Student: The target is a DUF2283 domain-containing protein: MEKKSFKVSYDSDEDIISLHSEGAKSKFSFDLELPKGDVVIDYGFDGSVVGLEFFNASNYFPFLKKVKNSTKLNGRFSVQYGRNWAQISFTISAPGIPNQVNNSIISPYNKRMILSH

The starting design is an 81-residue minibinder: EIKISEEVLKEIKEIYELIKEIIKDYPEVIGDGSSVVKVEYEFDLEQTDDGVQADLNVFYIFRNGTTVRIKIYFNFSFKKQ

Here is the predicted structure of the unmutated complex.
């Protein structure tokens, strides 16, 4: 199980939260159109998750309704790889807000996608 | 006009076929108890400043009438060493 720390940014006007590994470039991304809102998963050239974006973010993390763009947020993932999928577990937290939501999504993934140029 | 080398285009087509193979299991992993009755694909290429972005849209149409879209972005760089 992989665990990563990311830079977290929240756009309260658009209700989009982004978690990205700073400086990392993605090789490919999946944009999943889910009922709660779209989720984008960015995979780097080594197969690690380098970014995660949630649209309609307050549907996934209700505490964001009380957060402004300047609030310092922390986020982390862990990834469990299967044969043709990756389960991504993630946590978003903010100072002074207890009981942060832990959540997971399942993304299509196969390591052969990384071996192509 | 998009200027994509034959080598890059071949790689994009190989990735497309790989994606079609790996997404066979995805509806069962996230399924809500309904089976997929149709899969539709849309494919597009866009040249960027430093490479090519390939977009693949996959639509799963379930027996209960719901649809899930997956969009896959690929980035290929022209500026390799």
């Amino acid at each position: 199980m992989e665990k990563k720390s990311f830079k977290v940014s929240y756009d309260s006007d658009e209700d989009i939260i982004s978690l990205h590994s700073e400086g990392a470039k993605s090789k490919f991304s999946f944009d999943l159109e889910l009922p709660k809102g779209d989720v984008v998963i960015d995979y780097g050239f080594d197969g690690s998750v380098v970014g995660l974006e949630f649209f309609n973010a307050s549907n996934y993390f209700p505490f964001l309704k009380k957060v402004k763009n300047s609030t310092k947020l922390n986020g982390r993932f862990s990834v469990q790889y299967g044969r043709n999928w990756a389960q991504i577990s993630f946590t978003i937290s903010a100072p002074g807000i207890p009981n942060q939501v832990n959540n997971s999504i399942i993304s299509p993934y196969n390591k052969r996608m990384i071996l192509s140029h | 006009e998009i200027k994509i080398s034959e080598e890059v285009l071949k790689e994009i087509k190989e990735i497309y076929e790989l994606i079609k193979e790996i997404i066979k299991d995805y509806p069962e992993v996230i399924g809500d108890g309904s089976s997929v009755v149709k899969v539709e694909y849309e494919f597009d290429l866009e040249q960027t400043d430093d490479g090519v972005q390939a977009d693949l849209n996959v639509f799963y149409i379930f027996r209960n009438g719901t649809t899930v879209r997956i969009k896959i972005y690929f980035n290929f760089s022209f500026k390799k060493q």

How does it sit on the target?

Tutor: Every structure and effect on binding here is computed, not measured. The binder's third strand pairs with a target strand, with backbone hydrogen bonds running from binder R69, K71, Y73 and N75 to target E33, D31, S29 and K27, respectively. Alongside it, the binder's first helix lies against the target stretch from I106 to H117.

Student: Binder I23, in that helix, only grazes target P108. Does I23V leave affinity intact?

Tutor: Yes, predicted affinity is about the same. The shorter valine has no steady target contact, but there was probably little to lose. The start remains the running best.

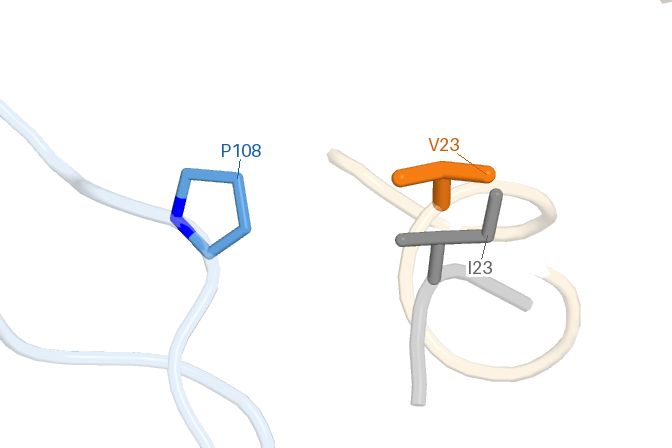
I23V beside target P108, with the old side chain gray, the new one orange and target residues blue. Throughout, dashed lines are the polar contacts of just the one model drawn; the discussion ignores those that don't recur across predictions.

Student: Binder L18 rests on target R112 and M113, and binder I19 on M113 too. Binder Y26 covers target I106, S107 and P108, hydrogen-bonding to the I106 backbone. Would L18F, I19L and Y26I together make binding worse or better?

Tutor: Worse, by prediction, and no reliable pose emerges. Losing tyrosine's ring and hydroxyl is a plausible cause, though no swap is isolated.

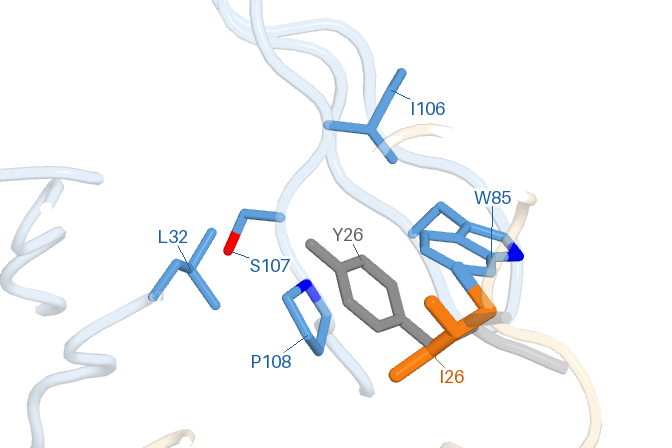
Y26I near target I106, S107 and P108.

Student: In the third strand, binder I72 touches target F30, binder N75 pairs with target K27, and binder F76 has no lasting contact. Would you expect I72H, N75Q and F76S to destabilise the complex?

Tutor: Yes, it is predicted to be less stable, with an uncertain pose. Making two hydrophobic positions more polar may harm either the interface or the binder's fold.

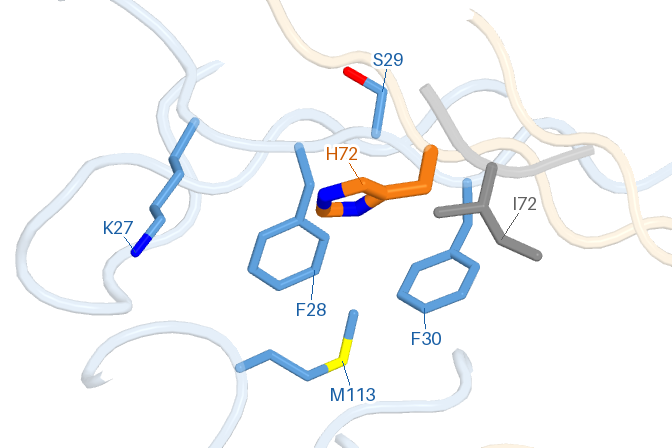
I72H, laid onto the earlier pose, near target F28 and F30.

Student: Binder D25 hydrogen-bonds to target N84, and binder Y26 to the backbone of target I106. Is the effect of D25N with Y26M positive, negative or null?

Tutor: Negative for predicted affinity. The variant cannot be placed with confidence. Suspicion again falls on losing the tyrosine, but D25N may contribute.

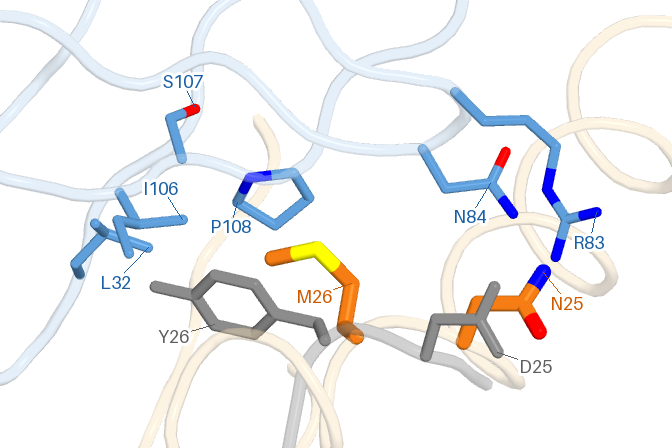
Y26M and D25N, laid onto the earlier pose, near target N84, I106 and P108.

Student: Binder I23 and V68 brush target P108 and E33, respectively, while binder F74 lies against target F28 and M113. Do I23V, V68F and F74W leave affinity intact?

Tutor: Predicted affinity actually increases, making this the running best. Binder V23 settles on target P108, binder F68 reaches target L34, and binder W74 sits on target F28, although binder N75 loses its backbone bond. The larger aromatics may bury more hydrophobic surface. I23V alone was neutral, but its role in this combination is unknown.

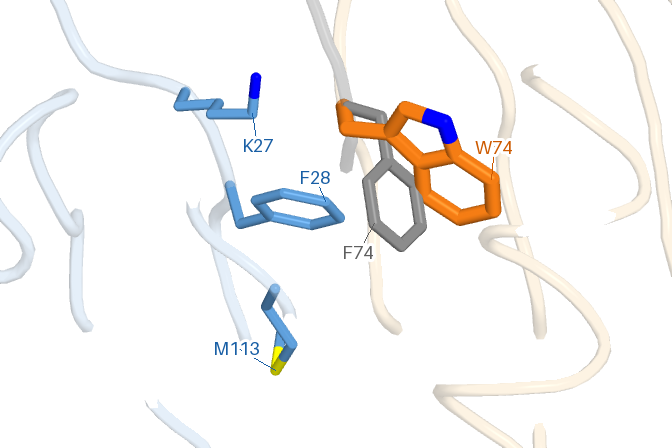
F74W near target K27, F28 and M113.

Student: Binder I19 now only skims target M113. Hypothetically, would I19L make binding worse or better?

Tutor: Better in the model, and the swap is carried forward. L19 meets target F28, while binder I22 leaves target N84. Leucine branches farther from the backbone, which may help it reach the ring, and it generally suits helices. Its earlier appearance in a losing variant hid this potential.

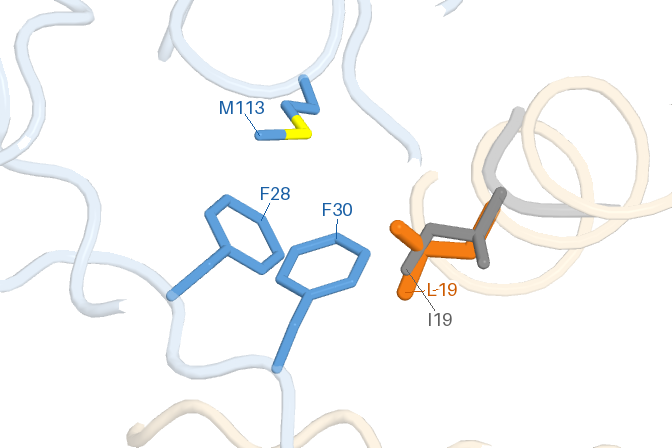
I19L near target F28, F30 and M113.

Student: Binder E14 grazes target H117, binder I22 nestles against target P108, Y109, N110 and M113, and binder Y26 still bonds to target I106. Would E14R, I22P and Y26F destabilise the complex?

Tutor: Yes, severely, according to the prediction. R14 gains a hydrogen bond to the backbone of target R112, but P22 touches only target N84 and P108. F26 keeps the ring packing without the hydrogen bond, and binder L19 moves from target F28 to F30. Proline may distort the helix, compounding the lost hydroxyl.

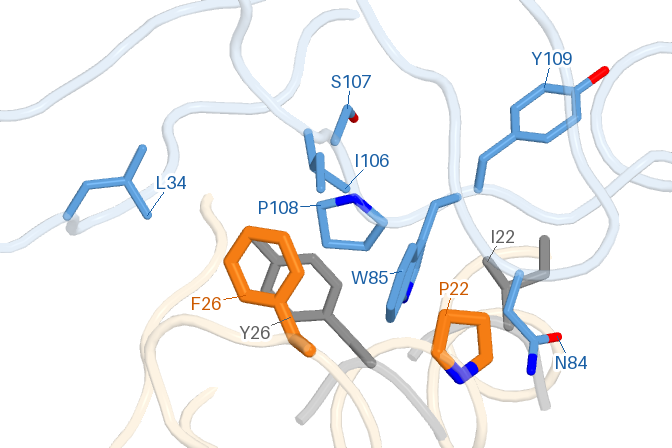
Y26F and I22P near target N84, I106, P108 and Y109.

Student: Given that faint contact between binder E14 and target H117, is the effect of E14A alone positive, negative or null?

Tutor: Strongly negative for computed affinity. A14 has no steady target contact. Binder I15 and L19 both leave target F28, despite new contacts from binder L19 to target F30 and binder E11 to target K27. Altered helix packing may be responsible, as the local contacts don't explain so large a drop.

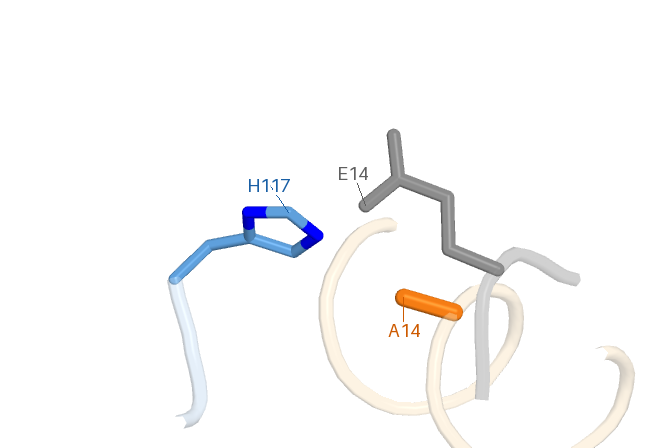
E14A beside target H117.

Student: Binder D55, in the second strand, has no steady target contact. Does D55T leave affinity intact?

Tutor: Predicted affinity rises, so T55 joins the running best. It doesn't engage the target either. Threonine favors strands and might steady the fold, but the contacts offer no explanation.

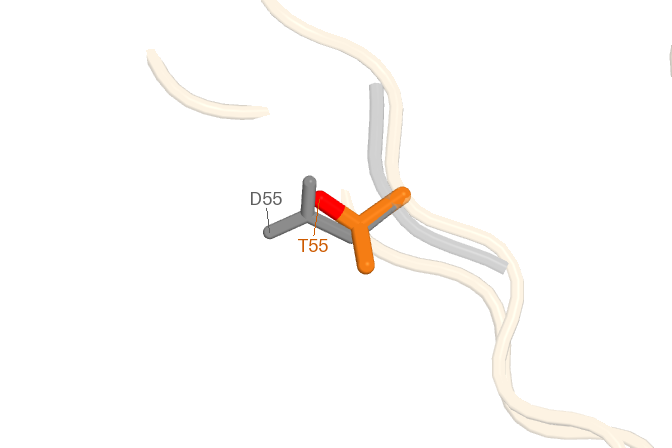
D55T, with no target residue close enough to draw.

Student: Binder D32, in a loop, and A54, in the second strand, also lack steady target contacts. Would D32I with A54N make binding worse or better?

Tutor: Better, as modelled, and both are kept. Neither new residue takes hold of the target, and binder V29 loses its contact with target I106. The interface doesn't account for the gain, and neither swap can claim it alone.

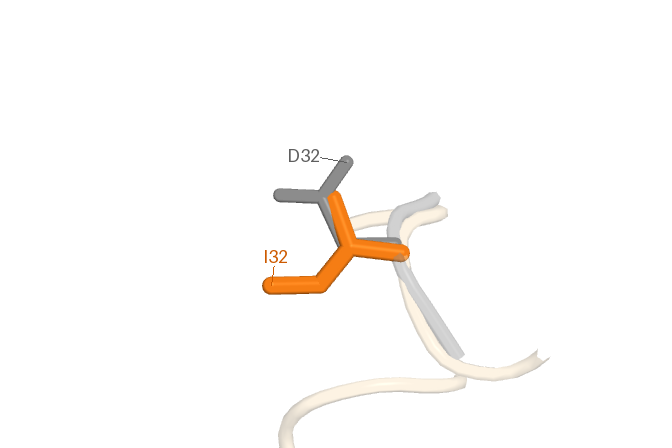
D32I, with no target residue within drawing range.

Student: Binder I70 rests against target L32 and P108. Would you expect I70V to destabilise the complex?

Tutor: No, predicted stability stays about the same. Valine keeps target L32 and gives up P108, suggesting that the extra reach is dispensable. The running best retains I70.

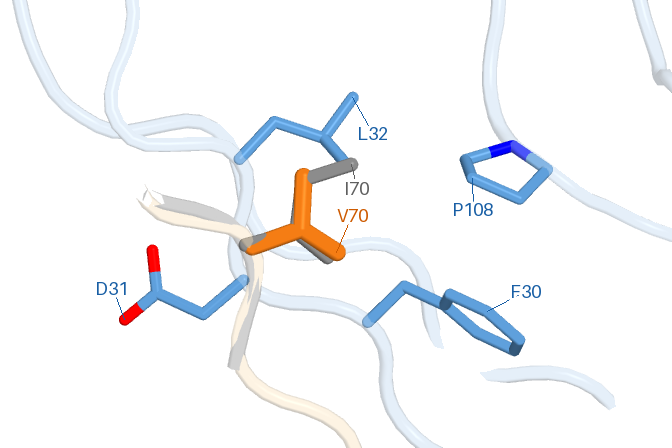
I70V near target L32 and P108.

Student: Binder I22 sits among target P108, Y109, N110 and M113, while binder I72 and W74 touch target F30 and F28, respectively. Is the effect of I22Y, I72W and W74V positive, negative or null?

Tutor: Strongly negative for predicted affinity, and the pose shifts. Y22 bonds to the backbone of target I106, W72 spans target F28 and F30, and V74 hardly reaches target K27 and F28. Binder I15 and L19 lose target F28. Redistributing so much bulk probably spoils the fit.

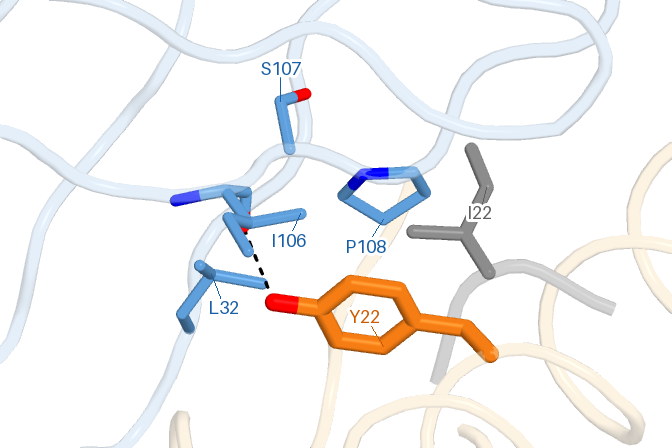
I22Y near target I106, S107 and P108, with the old binder laid onto the new pose.

Student: Binder E11 hydrogen-bonds to the backbone of target H117, binder L18 lies on target R112 and M113, and binder T48 has no steady contact. Do E11K, L18E and T48E leave affinity intact?

Tutor: No, predicted affinity drops sharply. K11 lets go of the target, E18 keeps only target M113, and E48 adds no contact. Binder L19 again loses target F28. The missing hydrogen bond and a charge against methionine could both hurt.

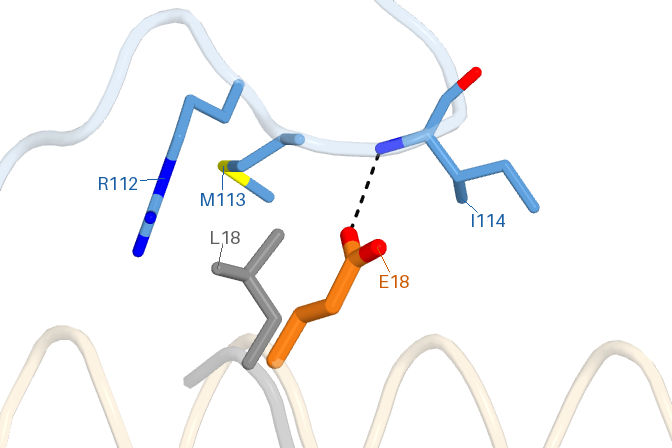
L18E near target R112, M113 and I114.

Student: Binder T67, in the third strand, makes no lasting target contact. Would T67E make binding worse or better?

Tutor: Neither, by prediction. E67 also stays clear of the target, which may be why the charge is tolerated. It isn't carried forward.

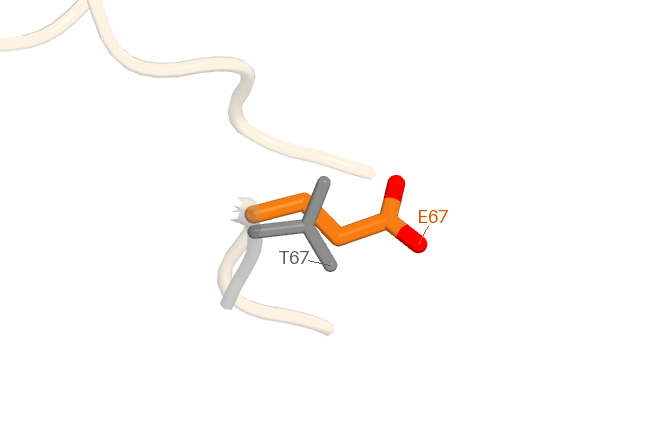
T67E, with no target residue near enough to show.

Student: Binder K71 pairs with target D31, and binder I72 touches target F30. Would K71R with I72K destabilise the complex?

Tutor: Yes, a large loss of stability is predicted, with no dependable pose. Arginine could in principle keep the backbone pairing, so the likelier culprit is lysine's charge facing a phenylalanine. That fits the earlier variant containing I72H, though neither isolates the position.

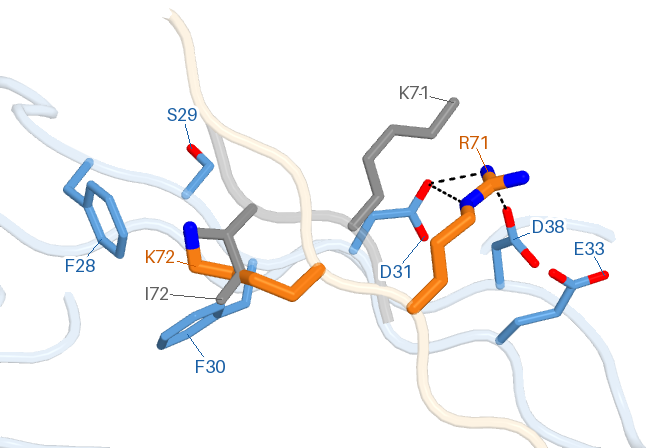
I72K and K71R near target F30 and D31.

Student: Binder E11 holds target H117, binder F68 lies against target E33 and L34, and binder W74 against target F28. Is the effect of E11T, F68E and W74M positive, negative or null?

Tutor: Strongly negative in the prediction, and the pose is too uncertain to read contacts from. Removing both aromatics may cost packing, and E68 could repel target E33.

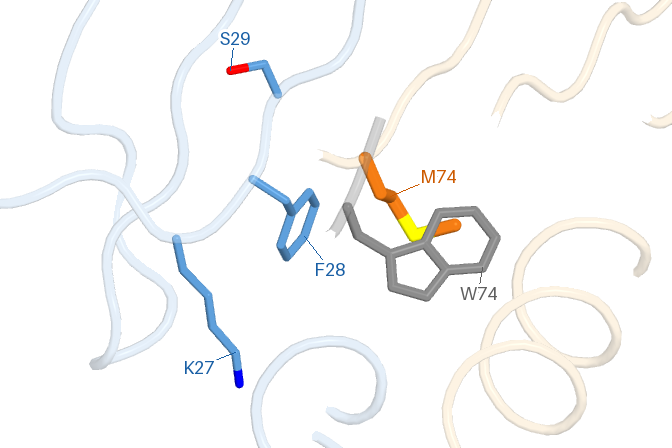
W74M near target K27, F28 and S29.

Student: Binder P27, in the helix, has no steady target contact. Does P27A leave affinity intact?

Tutor: Yes, modelled affinity holds. A27 stays off the target too, and although binder D25 now touches target N84, that seems to add little. The running best keeps proline.

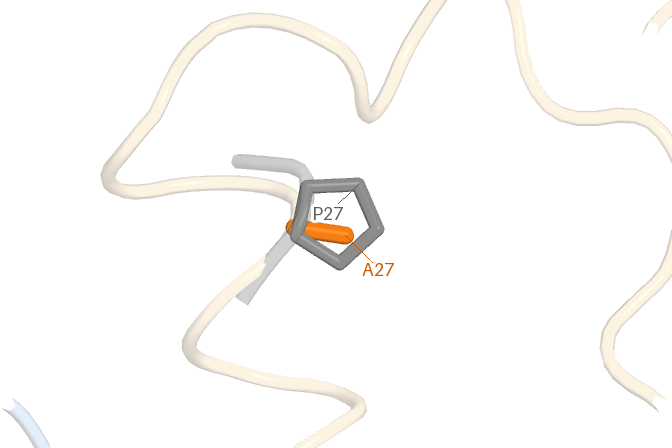
P27A, with no target residue close enough to draw.

Student: Binder V23, Y26 and I70 all touch target P108. Y26 also engages target I106 and S107, and I70 target L32. Would V23A, Y26I and I70M make binding worse or better?

Tutor: Far worse, as computed. M70 keeps both partners, but A23 loses contact and I26 retains only target P108. Binder I15 and L19 also leave target F28. The smaller helix side chains probably loosen the fit, in line with the other variants lacking Y26.

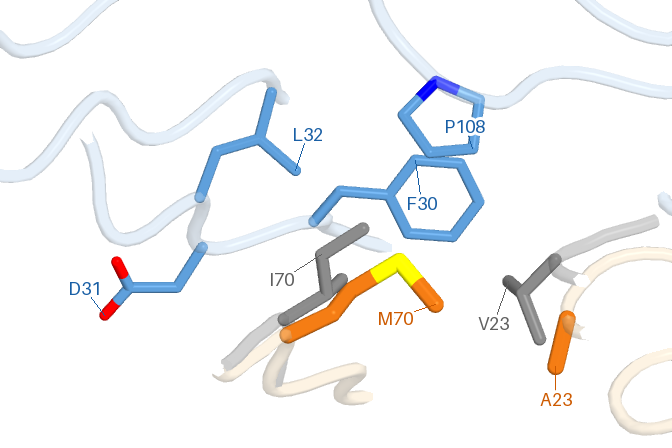
I70M and V23A near target L32 and P108.

Student: Binder V29 leans on target W85, and binder I70 on target L32 and P108. Would you expect V29I with I70V to destabilise the complex?

Tutor: No, stability is expected to stay about level, so the running best stands. I29 adds target N84, while V70 again drops target P108. Since I70V alone was neutral, the added contact probably matters little.

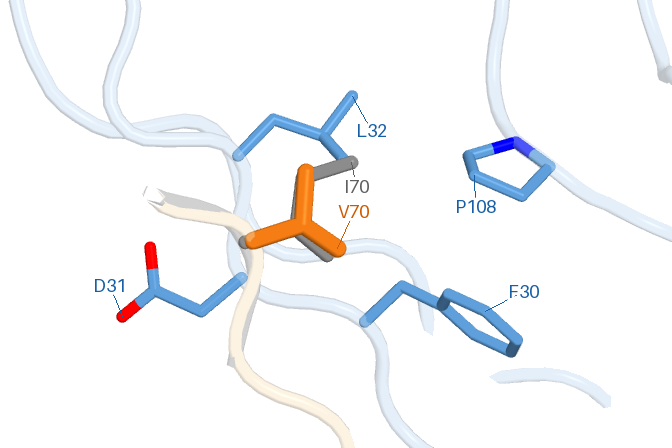
I70V near target F30, L32 and P108.

Student: Which design is best overall?

Tutor: The one carrying I19L, I23V, D32I, A54N, D55T, V68F and F74W. It is predicted to bind far better than the start, with a confidently modelled interface: EIKISEEVLKEIKEIYELLKEIVKDYPEVIGIGSSVVKVEYEFDLEQTDDGVQNTLNVFYIFRNGTTFRIKIYWNFSFKKQ

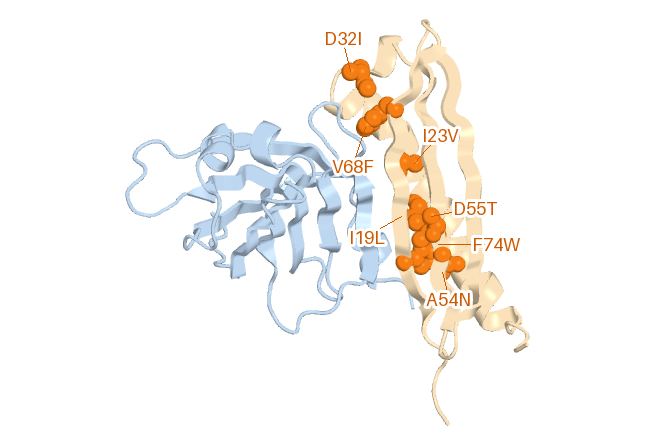
The whole final complex, with the target pale blue, the binder pale orange and side chains that differ from the start as orange spheres.

Student: What does this target want from a binder?

Tutor: The predictions favor a paired strand with a closely packed helix beside it. Binder R69, K71 and Y73 supply backbone bonds to target E33, D31 and S29, with R69 adding a salt bridge. Between and around them belong hydrophobic side chains: aromatics at 68 and 74 for target L34 and F28, isoleucine or valine at 70 for target L32, and isoleucine at 72 for target F30.

On the helix, they favor leucine at 19, joining binder I15 against target F28, a contact lost in several of the poorest variants. Aliphatic side chains at 18, 22 and 23 cover the target from P108 to M113. Tyrosine at 26 and glutamate at 11 bond to the target backbone at I106 and H117. Positions with little or no contact matter too, so keep binder E14, T55 and the I32 and N54 pair.

The predictions disfavor charges at binder 18, 68 or 72, proline or a bulky ring at 22, a smaller side chain at 74, and replacing Y26. These warnings come from combined swaps, so each is an inference about its position.